Side-chain replacements in an antibody Fv modelled against a phage ABA sandwich domain

The target was a phage ABA sandwich domain-containing protein from a Pseudomonadota bacterium, and the sequence used may represent only one of its domains.

Target sequence: MLKNDPATMPASKTLNNLIAEEFMKLVPWPEQDPWKPGKLFKSRPAVEGEKPKPIEAPDYSGKIAPAWRVLEKINRQHPVELKSDITGQWFVKFGKRSVVGETAPLAICRAALLSLRPAREIEEDSSEY

The site considered here brought together an N-terminal loop (Lys3 to Met9), helical residues including Leu18, Leu113, Leu114 and Leu116, and a highly charged stretch from Arg117 to Asp125. The binder was an antibody Fv.

Starting design: VH: EVQLQQSGAELVKPGASVKLSCTASGFNILVHAVHWVKQRPEKGLEWIGRIDLLLGKIKYDPKFQDKATITADTSSNTAYLQLSSLTSEDTAVYYCAGRKTYGLDYWGQGTTLTVSS VL: DIQMTQSPASLSASVGETVTITCRASGNINNRLAWYQQKQGKSPQLLVYNANTLKDGVPSRFSGSGSGTQYSLKINSLQPEDFGSYYCQHAYGSLWTFGGGTKLEIK

The two are predicted to dock like this:
């Protein structure tokens, strides 16, 4: 039994950390408190001269504002479309690929992770690419 | 730096099962697929299958469908290969390999499995 | 399922020679072909992917070519460290297959 169900990974701190590190390329904070859960990253100060502080990953998978920054980064490499249907499902299309999520932030995060893979996956047995 | 560290050599009896491990560092198995490859000296490399946690897919070569079970534990960034009903034909070196691009970019050091009476 | 026929099975050559190893696929694999080198007692190492793209750090004396069902790995000016086994592998579709391998022995 898998401890995480990868096909249905929900909005979560785990997904936020993954987006932060693998897609947004935030720099991990070097001194992690072993007694606190969660992973910390260096902040990016808005004011010149201010030092980075330890922060949790932005809530990319739960909040539209951080998710929008993720979508903008996807859009640097691919044309994107974001739409919803009346049932409340959200769809992100990027290039020739698309993903679905229960919310826009979740769909955006899933798209970001899929965009890290080669443009055409080598799993062509089902012809659903 | 990417490393795939595999578990140590195994000596097992026919009919038993074994579970081999592959722990990754510098390579996140939630994003990138992990593959398993069997090598017997006279048979070359044989692809067993892969686990792709991002897409939620596990695929096996039909030859291994009833022999191998691939699983993963994301909290430890570890993939597993379980082999059941072992016979002498399962004696081999087993590699895990990670894919980041269009090929198997990173390989573990291999685990030697010996199935002997 | 797509089968890979790799030839020759073994090959002897001298340092400085140029050798070519071939793979034929039983169906079109759309350049989804990789080449691996395996030295005695070591894990395989990726040399070439997508038929003709060298992995970073691989010497330029290695080159891959081909399309459709016919592919080749060429090693120019053979060096002593090139001794070992070579495998092609297709990555088209859900089932991946390795070629039978070529053992390269240096005279």
């Amino acid at each position: 039994m898998l401890k995480n169900d990868p096909a249905t990974m929900p909005a979560s701190k785990t997904l936020n950390n993954l987006i932060a590190e693998e897609f947004m390329k935030l720099v991990p904070w070097p001194e992690q408190d072993p007694w606190k859960p969660g992973k910390l990253f260096k902040s990016r100060p808005a004011v010149e001269g201010e030092k980075p502080k330890p922060i949790e990953a932005p809530d990319y998978s739960g909040k539209i504002a951080p998710a929008w920054r993720v979508l903008e980064k996807i859009n640097r490499q691919h044309p994107v479309e974001l739409k919803s249907d009346i049932t409340g499902q959200w769809f992100v299309k990027f290039g020739k690929r698309s993903v679905v999520g229960e919310t826009a932030p979740l769909a955006i995060c899933r798209a970001a992770l899929l965009s890290l893979r080669p443009a055409r996956e080598i799993e062509e047995d089902s012809s659903e690419y | 730096e990417v490393q795939l560290q595999q578990s140590g050599a195994e000596l097992v009896k026919p009919g038993a099962s074994v579970k081999l491990s592959c722990t990754a560092s510098g390579f996140n198995i939630l994003v990138h697929a992990v593959h398993w490859v069997k090598q017997r000296p006279e048979k070359g490399l044989e692809w067993i299958g892969r686990i792709d946690l991002l897409l939620g897919k596990i695929k096996y070569d039909p030859k291994f469908q009833d022999k191998a079970t691939i699983t993963a534990d994301t909290s430890s960034n570890t993939a597993y290969l379980q082999l059941s009903s072992l016979t002498s034909e399962d004696t081999a070196v087993y590699y895990c390999a990670g894919r980041k691009t269009y090929g198997l970019d990173y390989w573990g050091q291999g685990t030697t499995l010996t199935v002997s009476s | 399922d797509i089968q890979m026929t790799q030839s020759p099975a073994s090959l002897s050559a001298s340092v400085g020679e140029t050798v070519t190893i071939t793979c034929r696929a039983s169906g079109n694999i759309n350049n989804r072909l990789a080449w691996y080198q395996q030295k005695q007692g070591k894990s395989p190492q990726l040399l070439v992917y997508n038929a003709n793209t060298l992995k970073d750090g691989v010497p330029s004396r290695f080159s891959g070519s081909g399309s459709g069902t016919q592919y080749s790995l060429k090693i120019n000016s053979l060096q002593p460290e090139d001794f070992g086994s070579y495998y092609c592998q297709h990555a088209y579709g859900s089932l991946w297959t390795f070629g039978g391998g070529t053992k390269l022995e240096i005279k």

Binder residues are marked VH or VL and numbered sequentially along each chain, without an antibody numbering scheme; all other residues belong to the target. Every structure and outcome below was predicted by a model, not measured, and real binding may differ. Each step was made on the running best and compared with it, beginning with the starting design.

1. The first step, VH L55W + VL A91W, placed tryptophans in CDR-H2 and CDR-L3. The starting design had no reliable docked position, so neither old residue had assignable contacts. The pair was expected to hurt and was not kept. The variant also failed to dock convincingly, leaving no contacts to explain the result.

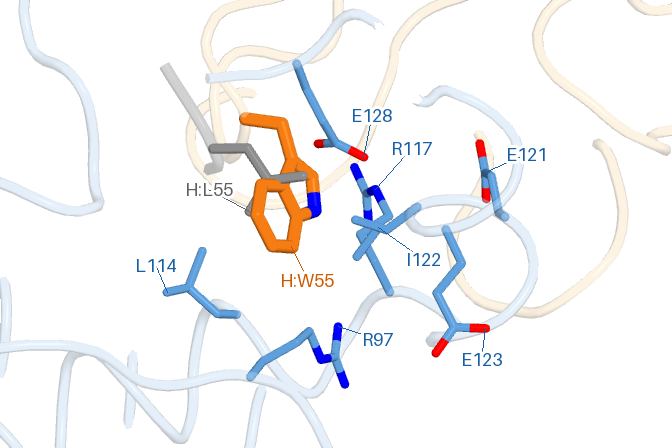
VH L55W is shown with target Leu114, Arg117 and Glu121, with the old side chain in gray, the new one in orange and target residues in blue. Dashes in these pictures mark polar contacts in a single prediction; the discussion ignores those that don't recur across predictions.

2. VH G56M + VL Y92N gave a CDR-H2 glycine a flexible hydrophobic side chain and exchanged a CDR-L3 aromatic for a small amide. Neither original residue had a known partner. These replacements were predicted to be harmful and were dropped. The binding mode remained unresolved, and so did the cause.

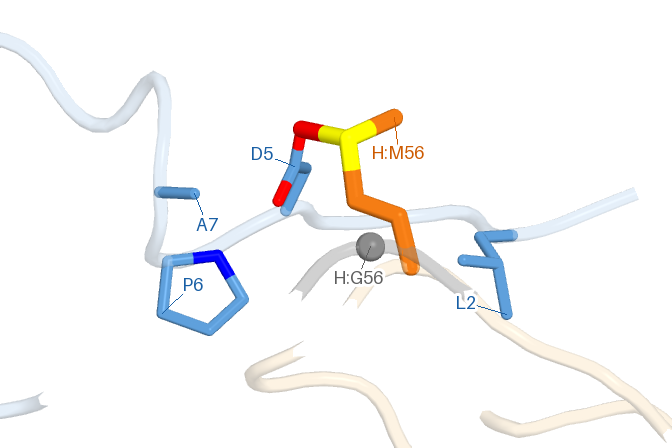
VH G56M is shown with target Leu2, Asp5, Pro6 and Ala7.

3. VH D52H + L54F introduced rings in place of an acid and a leucine in CDR-H2, both still without defined contacts. The variant was expected to reduce affinity and was set aside. No credible complex emerged from which to read a reason.

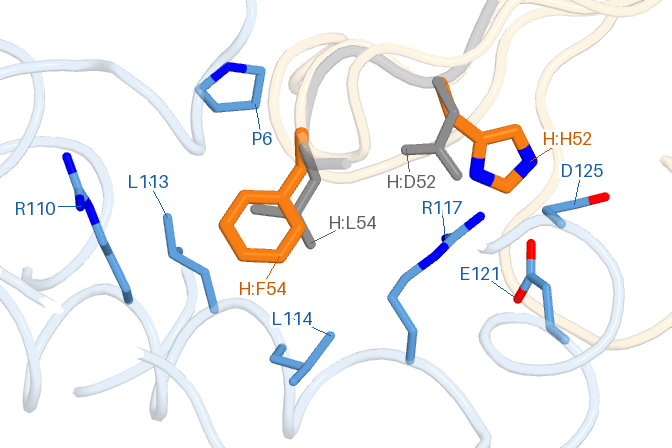
VH D52H + L54F is shown with target Leu113, Leu114, Arg117 and Asp125.

4. In the same unplaced loop, VH D52N + G56W neutralized the aspartate and put a large aromatic at the glycine. This combination was expected to hurt, so the starting design remained the running best. Docking was again uncertain, and the effects of charge and bulk could not be separated.

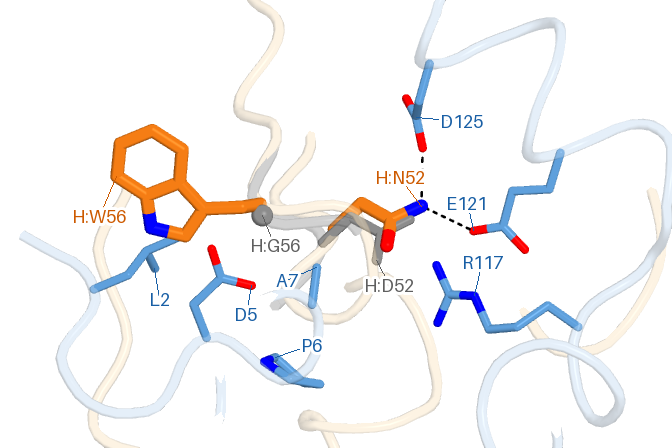
VH D52N + G56W is shown with target Asp5, Pro6, Arg117 and Asp125.

5. VH L53K + L54R turned adjacent CDR-H2 leucines, whose partners were unknown, into basic residues. The change was predicted to be harmful and was discarded. It traded hydrophobic surface for positive charge, but without a settled complex no specific interaction could be blamed.

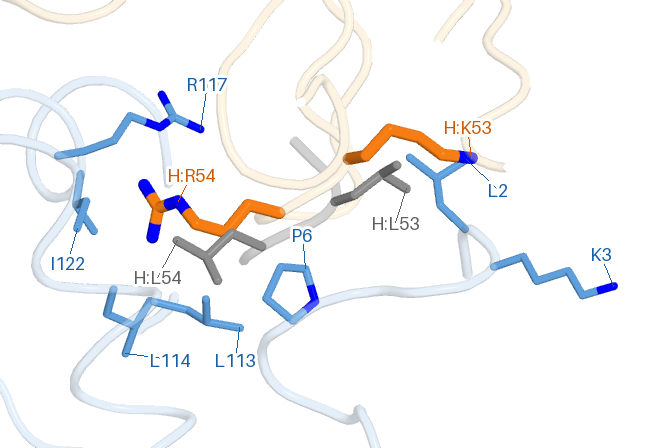
VH L53K + L54R is shown with target Pro6, Leu113, Leu114 and Arg117.

6. VH Y102E + VL G93S put an acid in CDR-H3 and a serine in CDR-L3, where neither old residue had an established contact. The pair was expected to enhance affinity greatly and became the running best. The Fv now docked in a defined position, with VH Glu102 against Pro118, while VL Ser93 made no consistent contact. An acid may have suited the neighborhood of Arg117 and Arg120, and serine may have stiffened its loop, but neither replacement was tested alone.

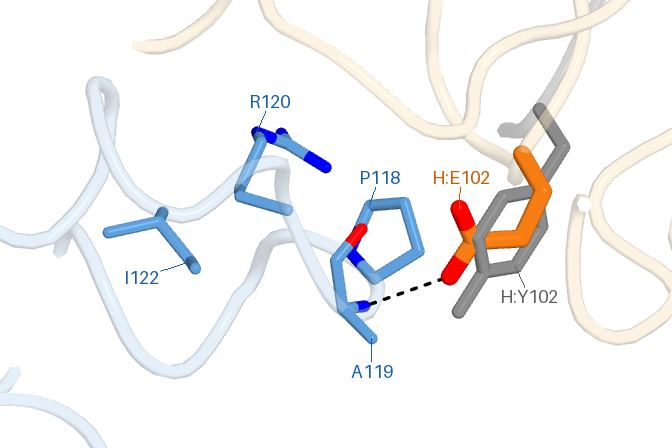
VH Y102E is shown with target Pro118, Ala119, Arg120 and Ile122.

7. VH A33P + VL R32Y altered CDR-H1 and CDR-L1, where the alanine had only grazed Arg117 and the arginine had only grazed Arg120. The replacements were expected to help, and both were carried forward. VH Pro33 rested against Arg117, while VL Tyr32 lay against Arg120 and hydrogen-bonded to the Glu121 backbone. Arg120 also gained a salt bridge from VH Glu102 and backbone hydrogen bonds with VL Ala91 and VL Tyr92. Removing a positive charge probably made this region more welcoming to Arg120. The gains apparently outweighed the loss of the VH Arg99 salt bridge to Glu121 and of packing on Leu114 and Pro118.

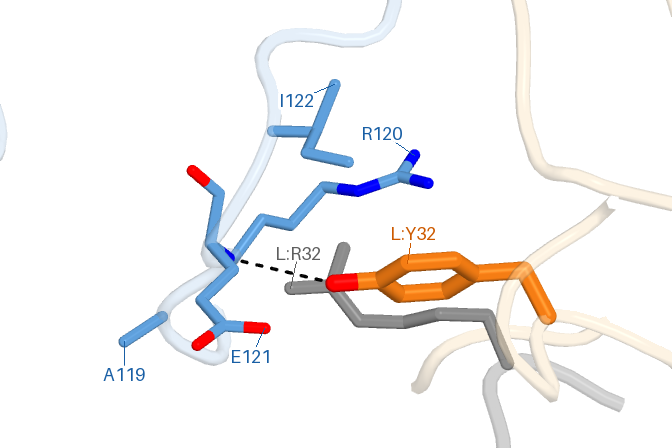
VL R32Y is shown with target Arg120, Glu121 and Ile122.

8. VH L54S + VL Y92F shortened a leucine that sat against Leu113, Leu114 and Arg117, and removed the hydroxyl from a tyrosine that touched Ile122 and made a backbone hydrogen bond with Arg120. This was predicted to be very harmful and was rejected. The variant no longer docked reliably. Since phenylalanine retained both ring and backbone, the likelier cause was a small polar serine facing a hydrophobic patch.

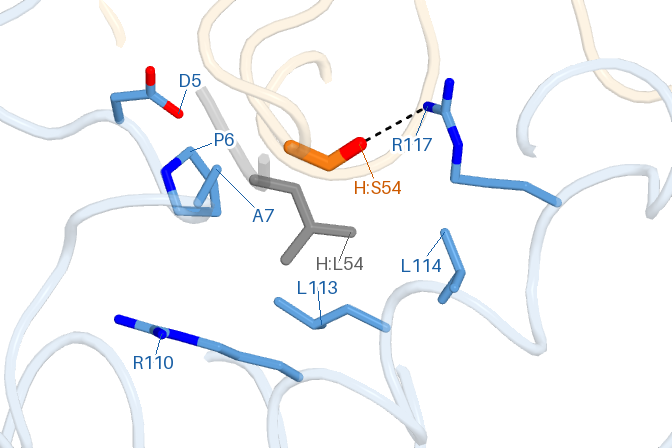
VH L54S is shown with target Arg110, Leu113, Leu114 and Arg117.

9. VH H32W + VL Y32W enlarged a ring in each CDR1. The histidine had brushed Arg117, and the tyrosine had engaged Arg120 and the Glu121 backbone. The exchange was predicted to be harmless but brought no advantage, and was not adopted. VH Trp32 covered Leu116 and Arg117, and VL Trp32 spread over Arg120, Glu121 and Ile122. The added packing may have been offset by the loss of the tyrosine's hydrogen bond and of the VH Glu102 salt bridge to Arg120.

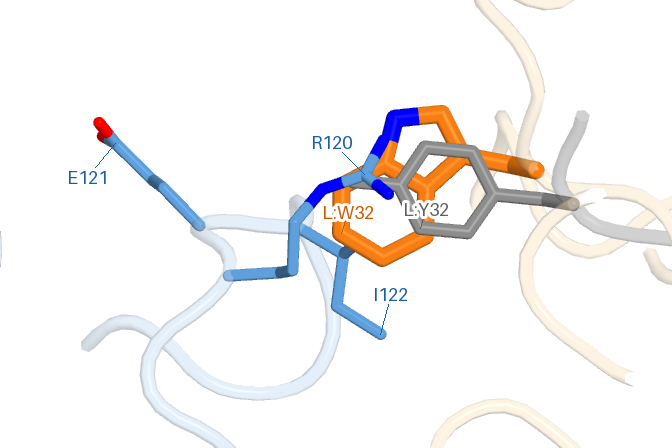
VL Y32W is shown with target Arg120, Glu121 and Ile122.

10. VH I51T + L54W changed an isoleucine that lay on Pro6 and the leucine that met Leu113, Leu114 and Arg117. The variant was expected to reduce affinity sharply and was dropped. The Fv shifted: VH Thr51 had no lasting contact, and VH Trp54 reached Pro6, Leu113 and Leu114 but not Arg117. Despite new contacts with Glu22, the VH Val31 backbone bond to Arg117 and the VH Arg50 salt bridge to Glu124 were lost. Excess bulk at one position, reduced hydrophobicity at the other, or both may have unseated the loop.

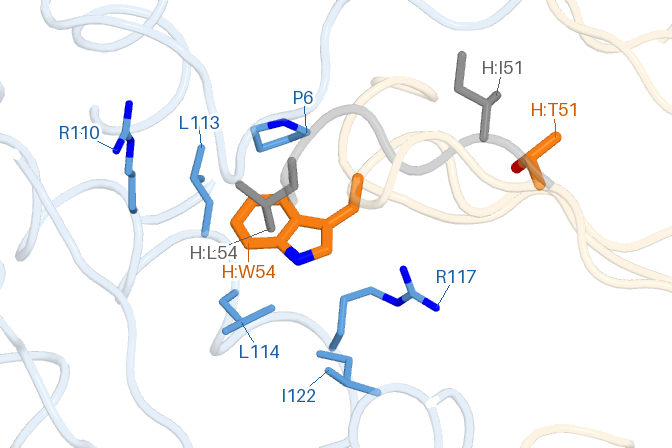
VH I51T + L54W is shown with target Pro6, Leu113, Leu114 and Arg117.

11. VL Y92I + S93T placed branched side chains in CDR-L3, where the tyrosine had contacted Arg120 and Ile122 and the serine had skimmed Glu124. The pair was expected neither to help nor to hurt, and the running best stood. VL Ile92 met Arg120 and Ile122 only lightly, VL Thr93 had no stable partner, and VH Leu55 gained contact with Asp125. The tyrosine thus seemed dispensable, which supported VH L54S as the main problem in step 8.

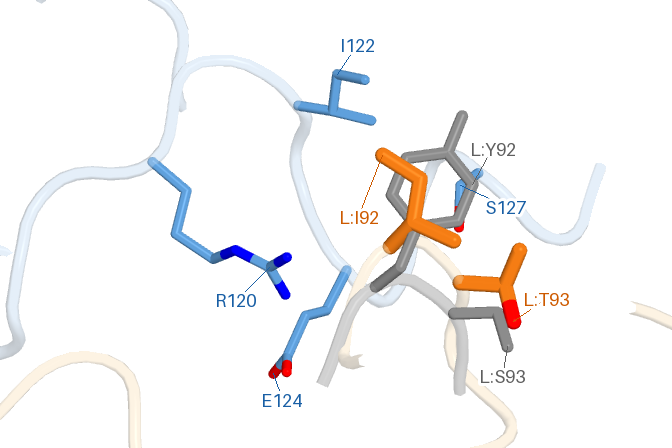
VL Y92I + S93T is shown with target Arg120, Ile122 and Glu124.

12. VH H32E + R99D introduced acids into CDR-H1 and CDR-H3. The histidine had lightly touched Arg117, while the arginine had paired with Glu124 but lay near the like-charged Arg120. These replacements were expected to hurt severely and were not retained. Neither acid found a steady partner, and the Fv moved, losing the VH Arg50 salt bridge to Glu124 and contacts with Asp5 and Pro6. Charge reversal near Glu124 plausibly cost more than any relief of repulsion from Arg120.

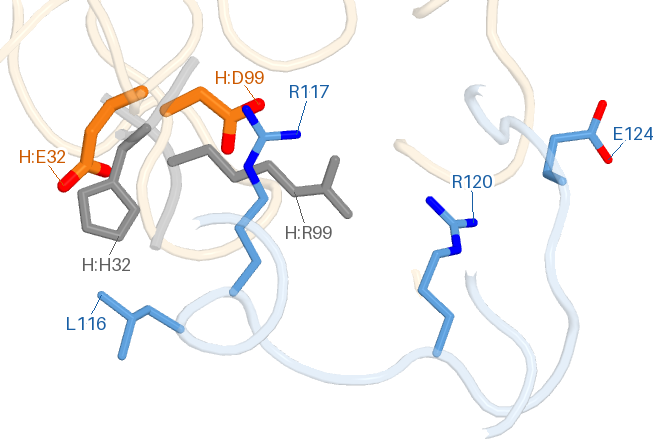
VH H32E + R99D is shown with target Arg117, Arg120 and Glu124.

13. VH V31T + VL S93F replaced a CDR-H1 valine that lay against Leu18 and Leu116, with a backbone hydrogen bond to Arg117, and the serine at the edge of Glu124. The variant was predicted to be harmful and was discarded. VH Thr31 kept Leu18 and the hydrogen bond but lost Leu116, while VL Phe93 only skimmed Glu124. CDR-H2 also lost contacts with Asp5 and Pro6. A hydroxyl probably suited the target leucines less well than a methyl, although the phenylalanine may have contributed.

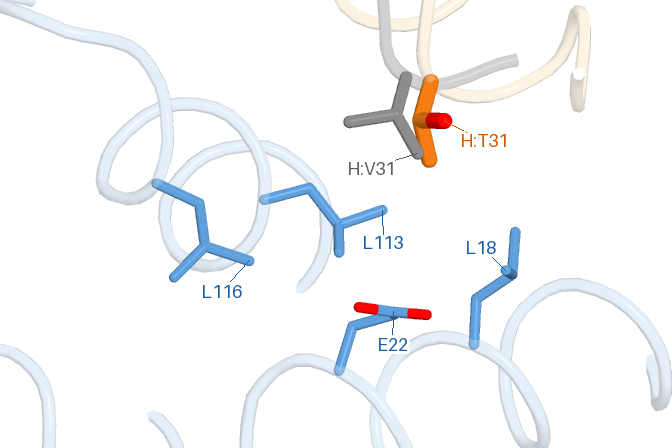
VH V31T is shown with target Leu18, Glu22, Leu113 and Leu116.

14. VH L54T + K57N changed the leucine on Leu113, Leu114 and Arg117 together with a CDR-H2 lysine in slight contact with Asp5, Pro6 and Asp125. A large drop in affinity was expected, and the running best was kept. In a displaced complex, VH Thr54 still met both leucines but not Arg117, and VH Asn57 grazed Leu2 and Asp125. VH Arg99 paired with Glu121, but both it and VH Arg50 lost Glu124. Threonine may have filled the patch poorly, and removing a positive charge near the target aspartates may have added to the cost.

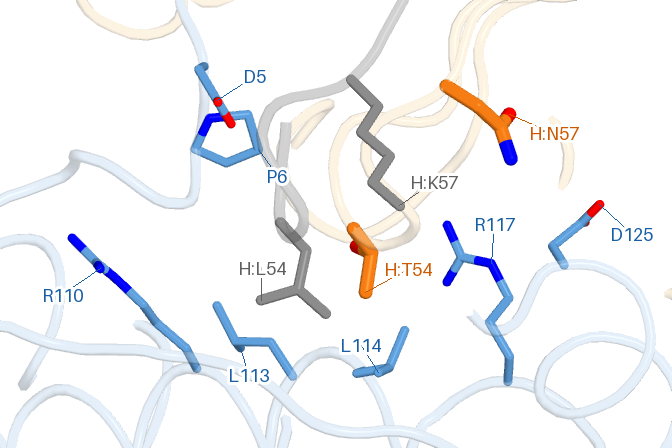
VH L54T + K57N is shown with target Asp5, Leu113, Leu114, Arg117 and Asp125.

15. VH D52G + I58Y removed an aspartate that formed a salt bridge with Arg117, and enlarged an isoleucine that lay on Pro6 and made a backbone hydrogen bond with Asp5. The combination was predicted to be highly harmful and was rejected. No dependable binding mode remained. Loss of the ion pair was a plausible cause, as were greater loop flexibility and crowding by the tyrosine.

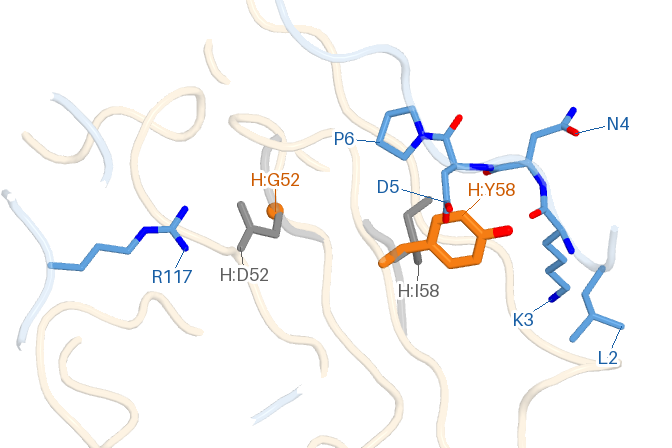
VH D52G + I58Y, laid onto the earlier design's pose, is shown with target Asp5, Pro6 and Arg117.

16. VH L30V + VL S93P trimmed a CDR-H1 leucine that contacted Met9 and Leu18, and put proline at the serine bordering Glu124. The pair was expected to enhance affinity and became the running best. VH Val30 kept both partners, VL Pro93 settled against Glu124, and VH Glu102 regained Pro118. Hydrogen bonds to Asp5, Arg120 and Glu121, from VH Ile58, VL Tyr92 and VL Tyr32 respectively, were lost. Closer packing and a more rigid CDR-L3 may have compensated, though the individual contributions were not resolved.

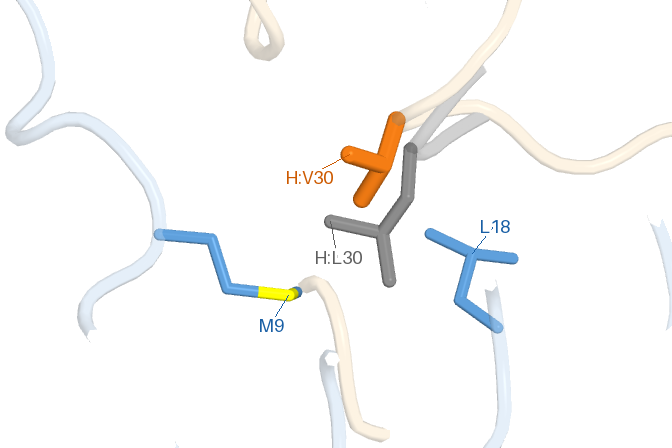
VH L30V is shown with target Met9 and Leu18.

The best design overall came from step 16 and differed from the start by VH L30V + A33P + Y102E and VL R32Y + G93P. It had a confidently modelled interface and was expected to bind far better than the starting design.

Final design: VH: EVQLQQSGAELVKPGASVKLSCTASGFNIVVHPVHWVKQRPEKGLEWIGRIDLLLGKIKYDPKFQDKATITADTSSNTAYLQLSSLTSEDTAVYYCAGRKTEGLDYWGQGTTLTVSS VL: DIQMTQSPASLSASVGETVTITCRASGNINNYLAWYQQKQGKSPQLLVYNANTLKDGVPSRFSGSGSGTQYSLKINSLQPEDFGSYYCQHAYPSLWTFGGGTKLEIK

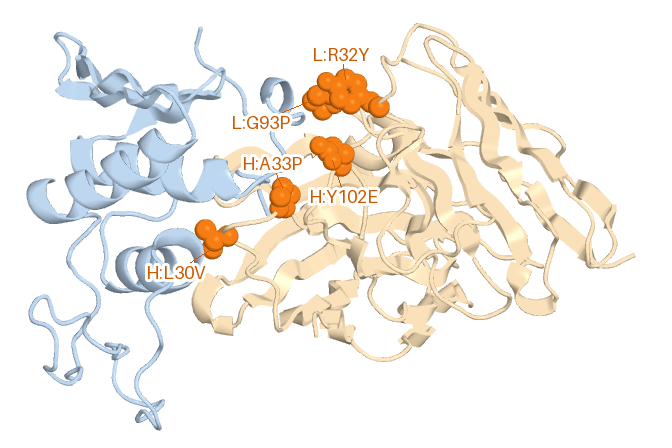
The whole final complex is shown with the target in pale blue, the binder in pale orange and the side chains that differ from the start as orange spheres.

Because replacements were always paired, preferences at single positions remained inferences. The predictions favored aliphatic side chains on the hydrophobic parts of the site: VH Leu54 on Leu113 and Leu114, VH Val30 and VH Val31 across Met9, Leu18 and Leu116, and VH Ile51, VH Leu53 and VH Ile58 around Pro6. On the charged stretch they favored matched partners. Arg117 took the acid VH Asp52 and the ring of VH Pro33, Glu121 and Glu124 took the basic VH Arg99, and Pro118 and Arg120 took VH Glu102. A neutral aromatic at VL 32 suited Arg120, and a compact proline at VL 93 fitted against Glu124, while VH 32 and VL 92 tolerated some variation.

The predictions argued against polar, charged or aromatic residues at VH 54, added polarity at VH 31 or VH 51, removal of the acid at VH 52, and charge reversal at VH 99. Overall, they favored a snug hydrophobic fit flanked by complementary charges over simply adding bulk.